# Side-chain swaps in a minibinder designed against cytochrome c oxidase subunit 6B2

The target was vertebrate cytochrome c oxidase subunit 6B2.

Target sequence: MLDVEAQEPPKGKWSTPPFDPRFPSQNQIRNCYQNFLDYHRCLKTRTRRGKSTQPCEYYFRVYHSLCPISWVESWNEQIKNGIFAGKI

Starting binder sequence: MTFYEILEKYGEPWMQQELEEWLKRHGKSLEEIGDVDELLALVEEDEDDEAWIRRRTLEFFKAFLEENGLQ

A model of the two together, with the target as the first chain:
Amino acid sequence: MLDVEAQEPPKGKWSTPPFDPRFPSQNQIRNCYQNFLDYHRCLKTRTRRGKSTQPCEYYFRVYHSLCPISWVESWNEQIKNGIFAGKI
Amino acid sequence: MTFYEILEKYGEPWMQQELEEWLKRHGKSLEEIGDVDELLALVEEDEDDEAWIRRRTLEFFKAFLEENGLQ
Repeated sequence: MLDVEAQEPPKGKWSTPPFDPRFPSQNQIRNCYQNFLDYHRCLKTRTRRGKSTQPCEYYFRVYHSLCPISWVESWNEQIKNGIFAGKI
Repeated sequence: MTFYEILEKYGEPWMQQELEEWLKRHGKSLEEIGDVDELLALVEEDEDDEAWIRRRTLEFFKAFLEENGLQ
């Protein structure tokens, strides 16, 4: 059973990626990658400070919306194995 | 509608607590803030390693407000 509305956030929450002026609509691949990097950089910074990672959730939502799942799975495996090329 | 009311209605719950704690370090309260641009100006004075995260959060929120006509 799939209920596409069962996971809708309450009003006032961002359910779609916000516009990012760094990336006009024609550059969504770069937008995807930058938000993946920002998520992991945010996690590193917040974790180092012993703080909640909730502020990092916006980057997560953006890249999960924009990036093909296979790319995300590949990048996560690379991070796990210590061979990811991006600066985190 | 005040900025405080906009944040309470449209922001994430964690944003209110985080901003209140941050503003207290600047000797301010959320009730004193007129719009998101005042917060963006204030974050430019920060030198800690979380300032870029606060800036991006505020930029995302500002973009959301503008797209929804809630300035």

All structures and all effects on binding described here were computed, and none was measured.

## 1. Binder positions 49 and 60

Glutamate in place of Asp49 with tyrosine in place of Phe60 produced predicted binding about equivalent to that of the starting design, which remained the baseline. In a binder loop, the longer acid kept the salt bridges to target Arg48 and Arg49 and reached Thr45. On helix 4, the tyrosine still lay against target Trp14 and Tyr58, but traded Pro18 and Tyr59 for Val62 and a hydrogen bond to Asn35. These gains and losses may have cancelled.

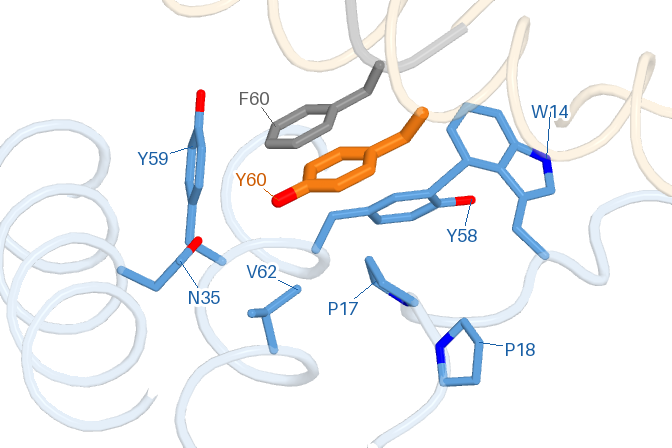
Tyrosine (new side chain, orange) in place of Phe60 (old, gray), with target residues in blue, including Trp14, Asn35 and Tyr58. The close-ups each come from a single predicted structure, whose polar contacts are dashed; the discussion ignores those that don't recur across predictions.

## 2. Binder position 64

Introducing tyrosine in place of Phe64 lowered the predicted affinity. The phenylalanine, on helix 4, had rested against target Trp14, whereas the tyrosine only grazed Pro21. The binder shifted, and its Ile53 left target Cys42, Thr45 and Arg46. The added hydroxyl probably suited this aromatic contact poorly.

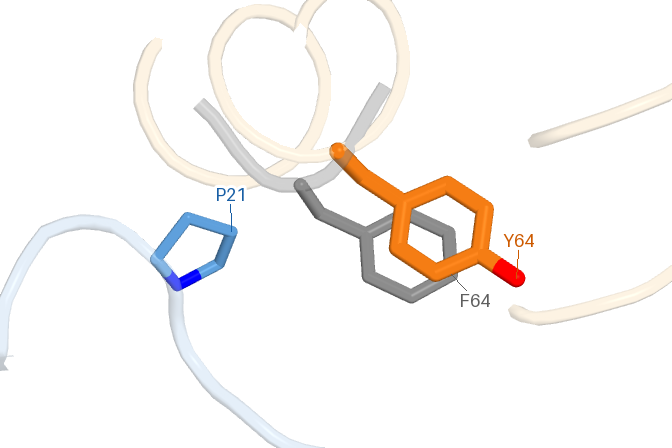
Tyrosine in place of Phe64 near target Pro21, with the old binder overlaid on the new pose.

## 3. Binder positions 49 and 57

Glutamate in place of Asp49 with isoleucine in place of Thr57 was a large step backward in predicted binding. Glu49 paired with target Arg48 and touched Thr45, but lost Arg49. On helix 4, Thr57 had brushed target Trp14, while the isoleucine found no lasting partner, and binder Ile53 again lost its packing as the pose moved. Since Glu49 had been tolerated in the first candidate, isoleucine was the likelier cause, though it was not tried alone.

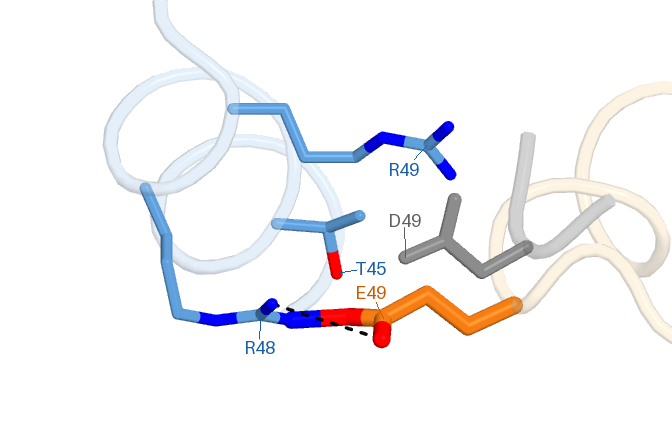
Glutamate in place of Asp49, with target Thr45, Arg48 and Arg49.

## 4. Binder position 50

Phenylalanine in place of Glu50 greatly worsened modelled binding. This loop glutamate had formed salt bridges with target Arg46 and Lys51 and lain against Arg49. The candidate could not be placed reliably on the target, so its contacts were unknown, but a bulky neutral ring presumably made a poor substitute for an acid among basic residues.

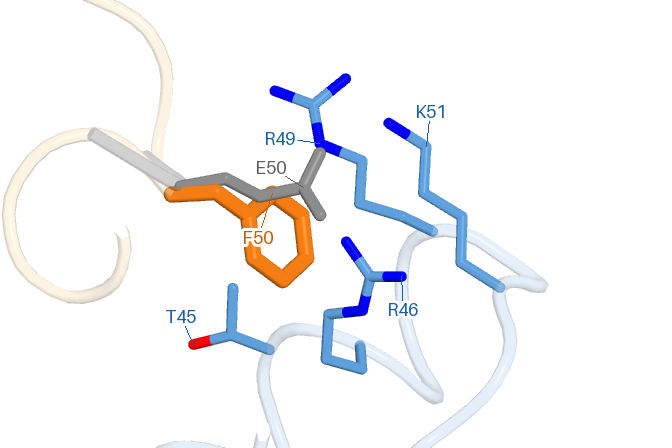
Phenylalanine in place of Glu50, overlaid on the earlier pose beside target Arg46, Arg49 and Lys51.

## 5. Binder positions 11 and 14

With phenylalanine in place of Gly11 and tyrosine in place of Trp14, the predicted affinity was far below the baseline's. No dependable binding arrangement emerged. Binder Trp14, on helix 2, had covered target Gln54, Pro55 and Tyr58, while Gly11 lay in a loop without a regular partner. A smaller ring could have weakened the packing, and losing glycine could have strained the loop, but this candidate did not separate the effects.

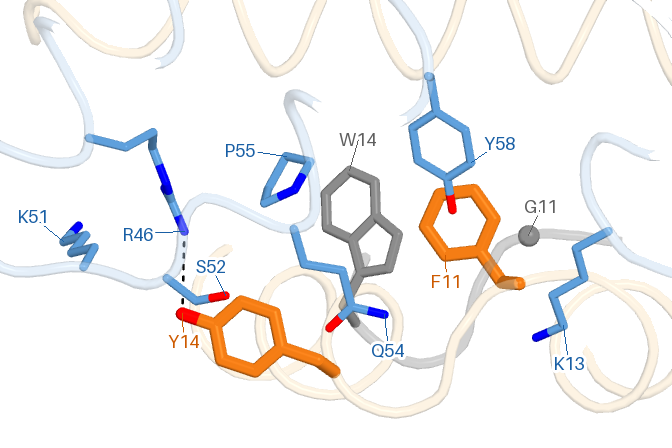
Phenylalanine in place of Gly11 and tyrosine in place of Trp14, with target residues including Lys13, Gln54, Pro55 and Tyr58.

## 6. Binder position 18

Asparagine in place of Glu18 produced looser predicted binding than the baseline. From helix 2, the glutamate had made a salt bridge with target Arg46, which the shorter, neutral amide hardly reached. The pose also moved, separating binder Trp14 from target Gln54. Charge, length or both apparently mattered here.

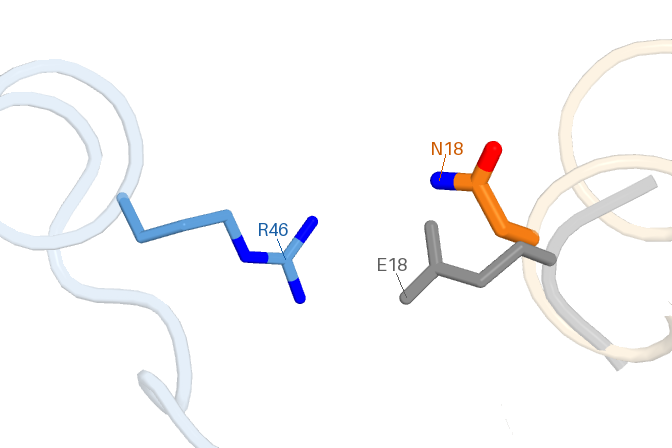
Asparagine in place of Glu18 beside target Arg46, with the old binder overlaid on the new pose.

## 7. Binder positions 49 and 50

Introducing glutamate in place of Asp49 and methionine in place of Glu50 sharply lowered the computed affinity. The binder's position on the target became uncertain. Glutamate preserved the charge at 49, whereas methionine removed the acid that had paired with target Arg46 and Lys51. Together with the phenylalanine candidate, this suggested a need for negative charge at 50.

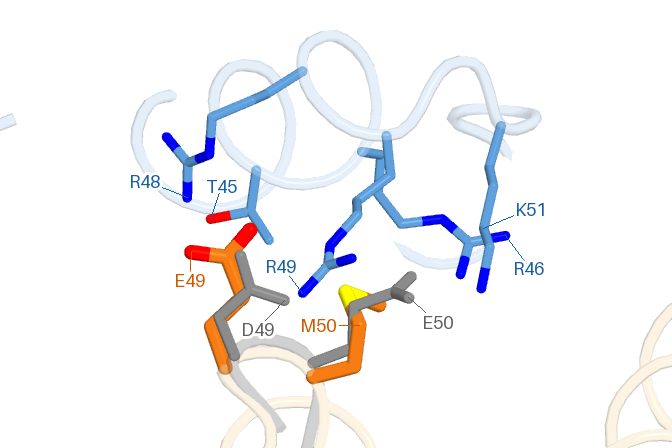
Glutamate in place of Asp49 and methionine in place of Glu50, overlaid on the earlier pose near target Arg46, Arg48, Arg49 and Lys51.

## 8. Binder position 47

In terms of predicted binding, proline in place of Glu47 was a step backward. Neither residue engaged the target consistently, yet the binder moved and its Ile53 lost target Cys42 and Thr45. Proline restricts the backbone, so it may have reshaped the loop carrying the acids at 49 and 50.

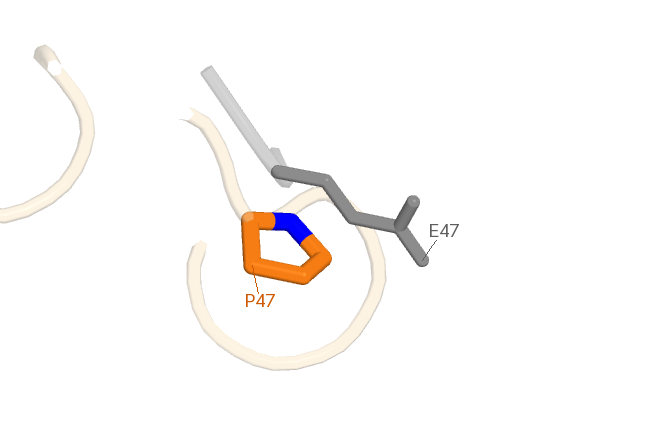
Proline in place of Glu47, with no target residue near enough to draw.

## 9. Binder position 53

Valine in place of Ile53 tended to worsen binding in the prediction. From helix 4, isoleucine had spanned target Cys42, Thr45 and Arg46, while valine retained only Cys42. Being one carbon smaller, it probably filled this helical surface less completely.

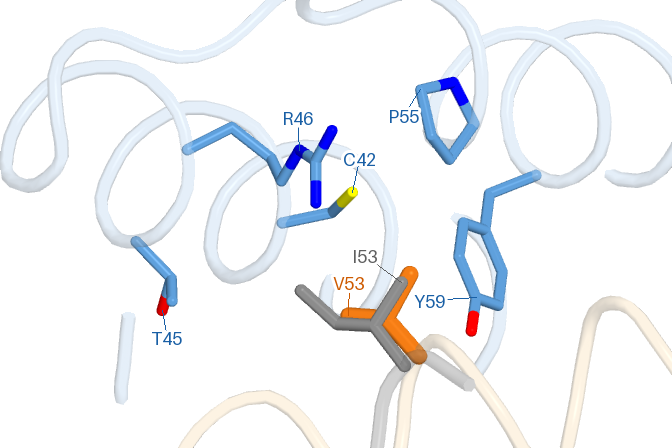
Valine in place of Ile53, with target residues including Cys42, Thr45 and Arg46.

## 10. Binder position 10

With phenylalanine in place of Tyr10, the expected affinity was lower than the baseline's. The tyrosine, on helix 1, had skimmed target Lys13 and Trp14. Without the hydroxyl those light contacts faded, and binder Phe60 also came away from target Trp14. The tyrosine may have helped organize this edge of the interface.

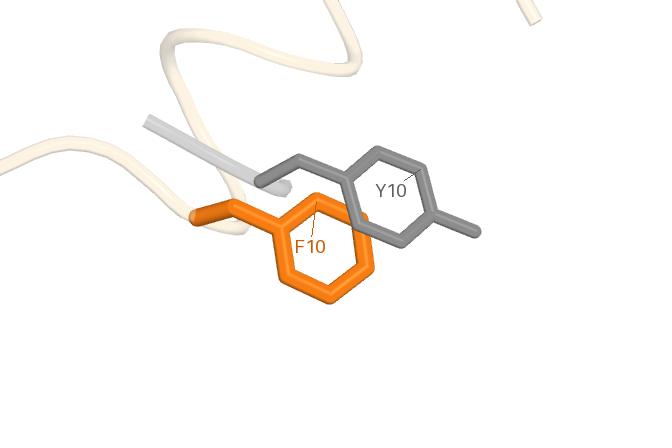
Phenylalanine in place of Tyr10, with the old binder overlaid on the new pose and no target residue near enough to draw.

## 11. Binder position 50

Aspartate in place of Glu50 produced tighter predicted binding, and this candidate became the baseline. The shorter acid kept the salt bridges to target Arg46 and Lys51 but gave up its packing against Arg49 and Lys51. As the binder resettled, its Met15 met target Tyr58, its Ile53 exchanged Cys42 and Thr45 for Pro55, and its Arg56 lost the salt bridge to Asp20. Keeping the charge probably made the swap tolerable, although the contacts did not clearly explain the gain.

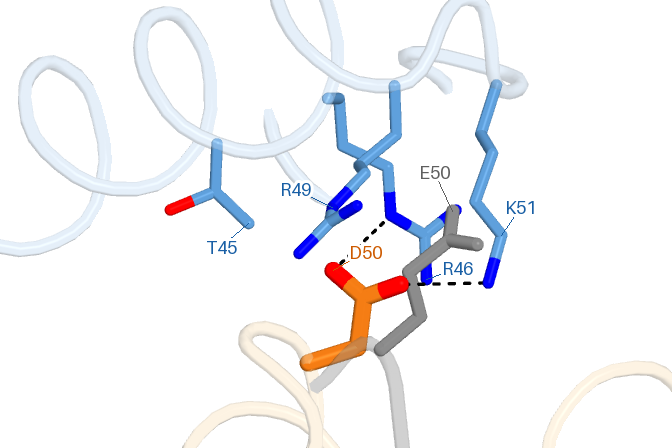
Aspartate in place of Glu50, with target Thr45, Arg46, Arg49 and Lys51.

## 12. Binder positions 25 and 51

Introducing aspartate in place of Arg25 and isoleucine in place of Ala51 greatly lowered the predicted affinity relative to the Asp50 baseline. No trustworthy pose was found. Neither original residue, on helices 2 and 4 respectively, had held a persistent target contact, so the interface offered no explanation. A disturbance of the binder's own fold was possible.

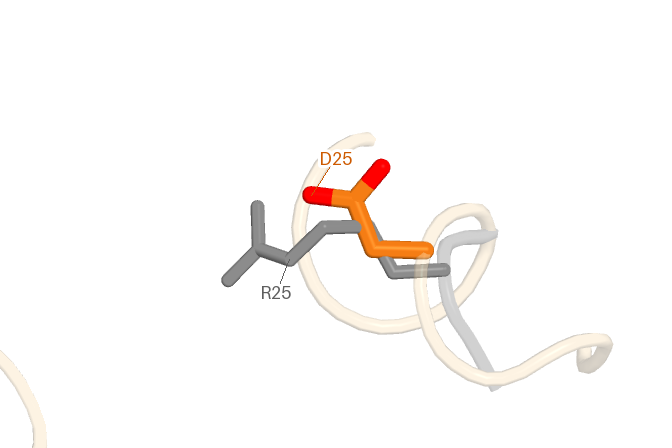
Aspartate in place of Arg25, overlaid on the earlier pose, with no target residue near enough to draw.

## 13. Binder position 60

Alanine in place of Phe60 was a step backward in modelled binding. In the Asp50 baseline, the ring no longer had a stable target contact. Alanine did settle against target Trp14 and Tyr58, but the accompanying shift took binder Glu12, Trp14 and Met15 off Tyr58. The small side chain seemingly allowed a closer approach at the expense of packing elsewhere.

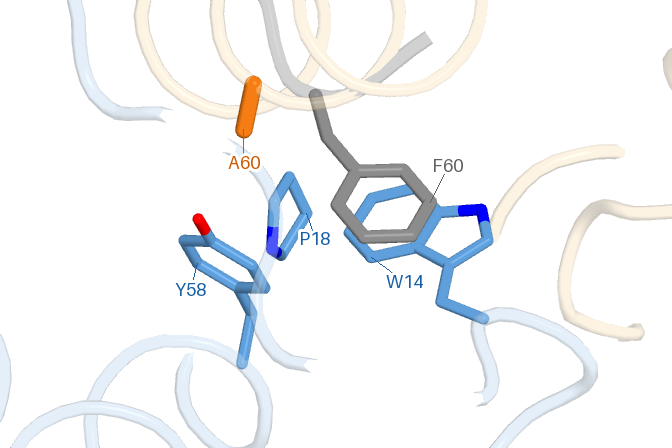
Alanine in place of Phe60 near target Trp14, Pro18 and Tyr58, with the old binder overlaid on the new pose.

## 14. Binder positions 17 and 21

Lysine in place of Gln17 with valine in place of Glu21 left predicted binding about the same, and neither swap was kept. Both sites lay on helix 2, where only Gln17 had touched the target, faintly, at Gln54. Neither new residue made a sustained contact. In the shifted pose, binder Ile53 regained target Cys42 and Thr45, perhaps offsetting the lost salt bridges from binder Glu12 to Arg61 and from binder Arg56 to Asp38.

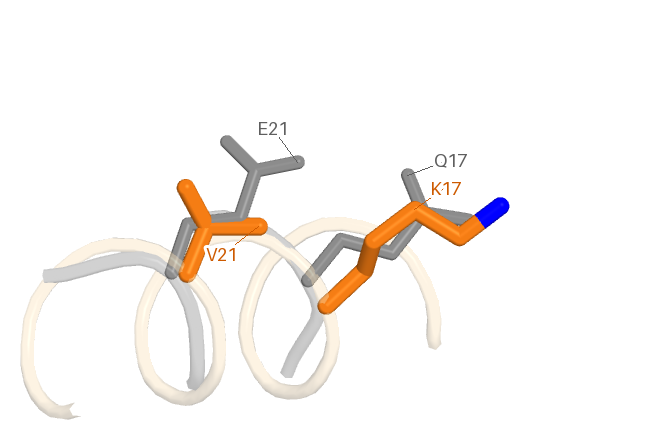
Lysine in place of Gln17 and valine in place of Glu21, with the old binder overlaid on the new pose and no target residue near enough to draw.

## 15. Binder positions 57 and 60

With asparagine in place of Thr57 and alanine in place of Phe60, the predicted affinity was higher than the baseline's, and both swaps were carried forward alongside Asp50. Neither old side chain had been in steady contact with the target. Asn57 now formed a hydrogen bond to the backbone of target Pro55, Ala60 nestled against target Trp14, Pro18 and Tyr58, and binder Ile53 recovered Cys42 and Thr45.

Because alanine alone had been unfavorable, asparagine made the difference in this setting, plausibly by anchoring helix 4 where the smaller residue let it approach. Whether it would have helped with Phe60 still present was untested.

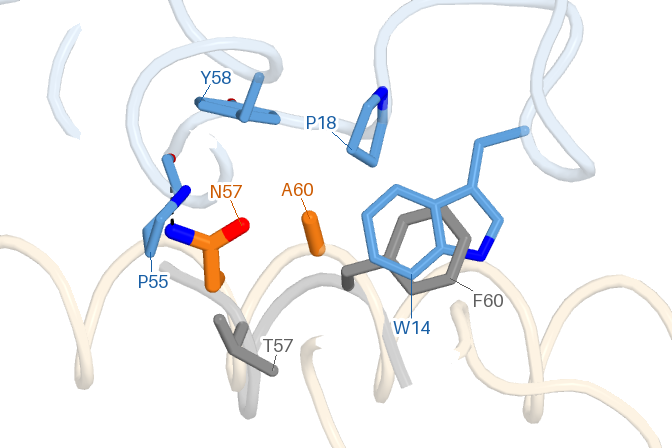
Asparagine in place of Thr57 and alanine in place of Phe60 near target Trp14, Pro18, Pro55 and Tyr58, with the old binder overlaid on the new pose.

## 16. Binder positions 49 and 54

Glutamate in place of Asp49 with tyrosine in place of Arg54 produced much looser predicted binding than the new baseline. Glu49 held target Arg48 but lost Arg49, which paired with binder Asp48 and Asp50 instead. On helix 4, Arg54 had sat near the similarly charged target Lys51, and the tyrosine made only glancing contact with Arg46. Any relief of repulsion was evidently outweighed, though the blame could not be assigned to either swap.

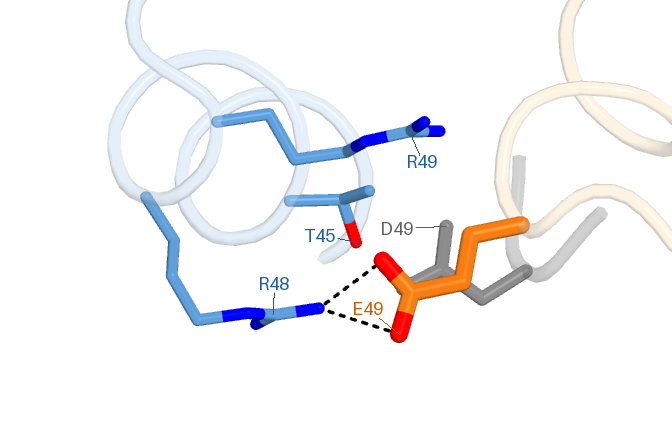
Glutamate in place of Asp49, with target Thr45, Arg48 and Arg49.

## 17. Binder positions 18 and 32

Introducing asparagine in place of Glu18 and aspartate in place of Glu32 lowered the computed affinity. Asn18 again forfeited the salt bridge to target Arg46, merely brushing it and Pro55, while neither acid at loop position 32 engaged the target. Since asparagine had been unfavorable alone, the lost charge pair was the likelier cause.

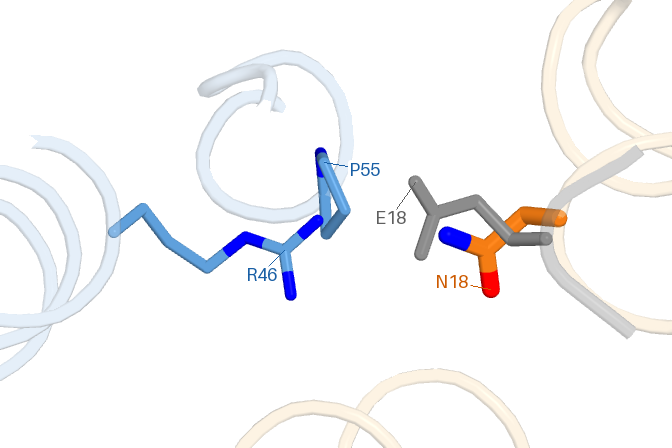
Asparagine in place of Glu18, with target Arg46 and Pro55.

## 18. Binder positions 25 and 54

Aspartate in place of Arg25 with tyrosine in place of Arg54 was a large step backward in predicted binding. Both arginines had lain near target Lys51, so removing them might have seemed helpful. However, Asp25 found no partner and Tyr54 scarcely touched target Arg46. The contacts did not explain the loss. Each swap had appeared in another very poor candidate, but neither was tested alone.

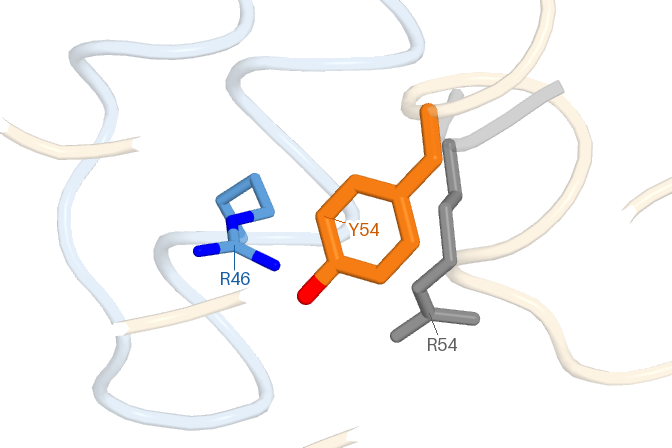
Tyrosine in place of Arg54, beside target Arg46.

## 19. Binder position 14

Tyrosine in place of Trp14 tended to worsen modelled binding. It lay against target Gln54 and Pro55 as the tryptophan had, although binder Ile53 lost Pro55 and binder Glu18 gained it. The broader indole ring probably covered this surface better, an inference consistent with the earlier candidate containing this swap.

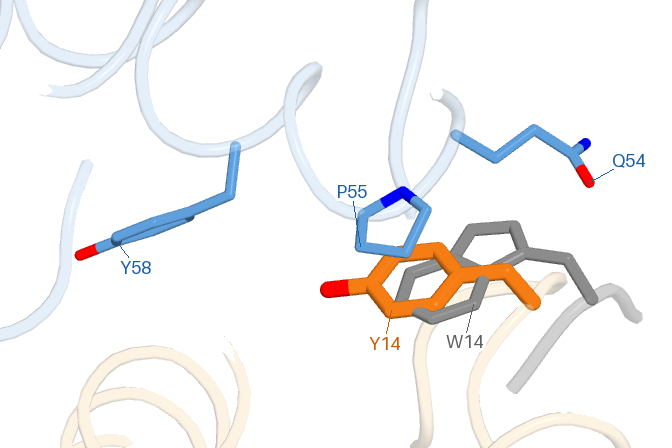
Tyrosine in place of Trp14, with target Gln54, Pro55 and Tyr58.

## The final design and the target's preferences

The best design was candidate 15, which carried Asp50, Asn57 and Ala60. It had a confidently modelled interface and was predicted to bind far better than the starting design.

Final binder sequence: MTFYEILEKYGEPWMQQELEEWLKRHGKSLEEIGDVDELLALVEEDEDDDAWIRRRNLEAFKAFLEENGLQ

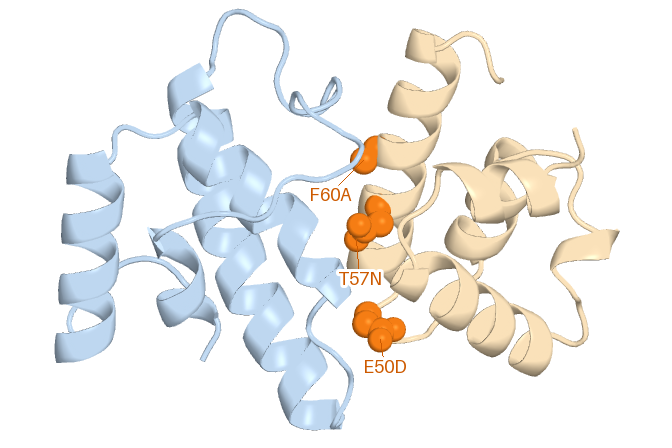
The final complex, with the target in pale blue, the binder in pale orange and side chains differing from the start as orange spheres.

The predictions favored acids facing the target's basic patch: binder Glu18 against Arg46, Asp49 against Arg48 and Arg49, and Asp50 against Arg46 and Lys51. At 50, aspartate was preferred to glutamate, while glutamate at 49 appeared in no improved candidate.

Beside these charges, they favored ample nonpolar side chains: binder Trp14 on target Gln54 and Pro55, Ile53 across Cys42, Thr45, Arg46 and Pro55, and Phe64 on target Trp14. Binder Trp52 (against target Asp38, Arg41, Cys42 and Tyr59), Arg56 (paired with Asp20) and Phe61 (on target Trp14) also contributed contacts but were never varied. A small residue at 60 was favored only together with Asn57 and its hydrogen bond to the target backbone.

The predictions argued against neutral residues at 18 or 50, smaller ones at 14 or 53, tyrosine at 64, phenylalanine at 10 and proline at 47. They also discouraged replacing Arg25 or Arg54 merely because a like charge lay nearby, although that evidence came only from paired swaps.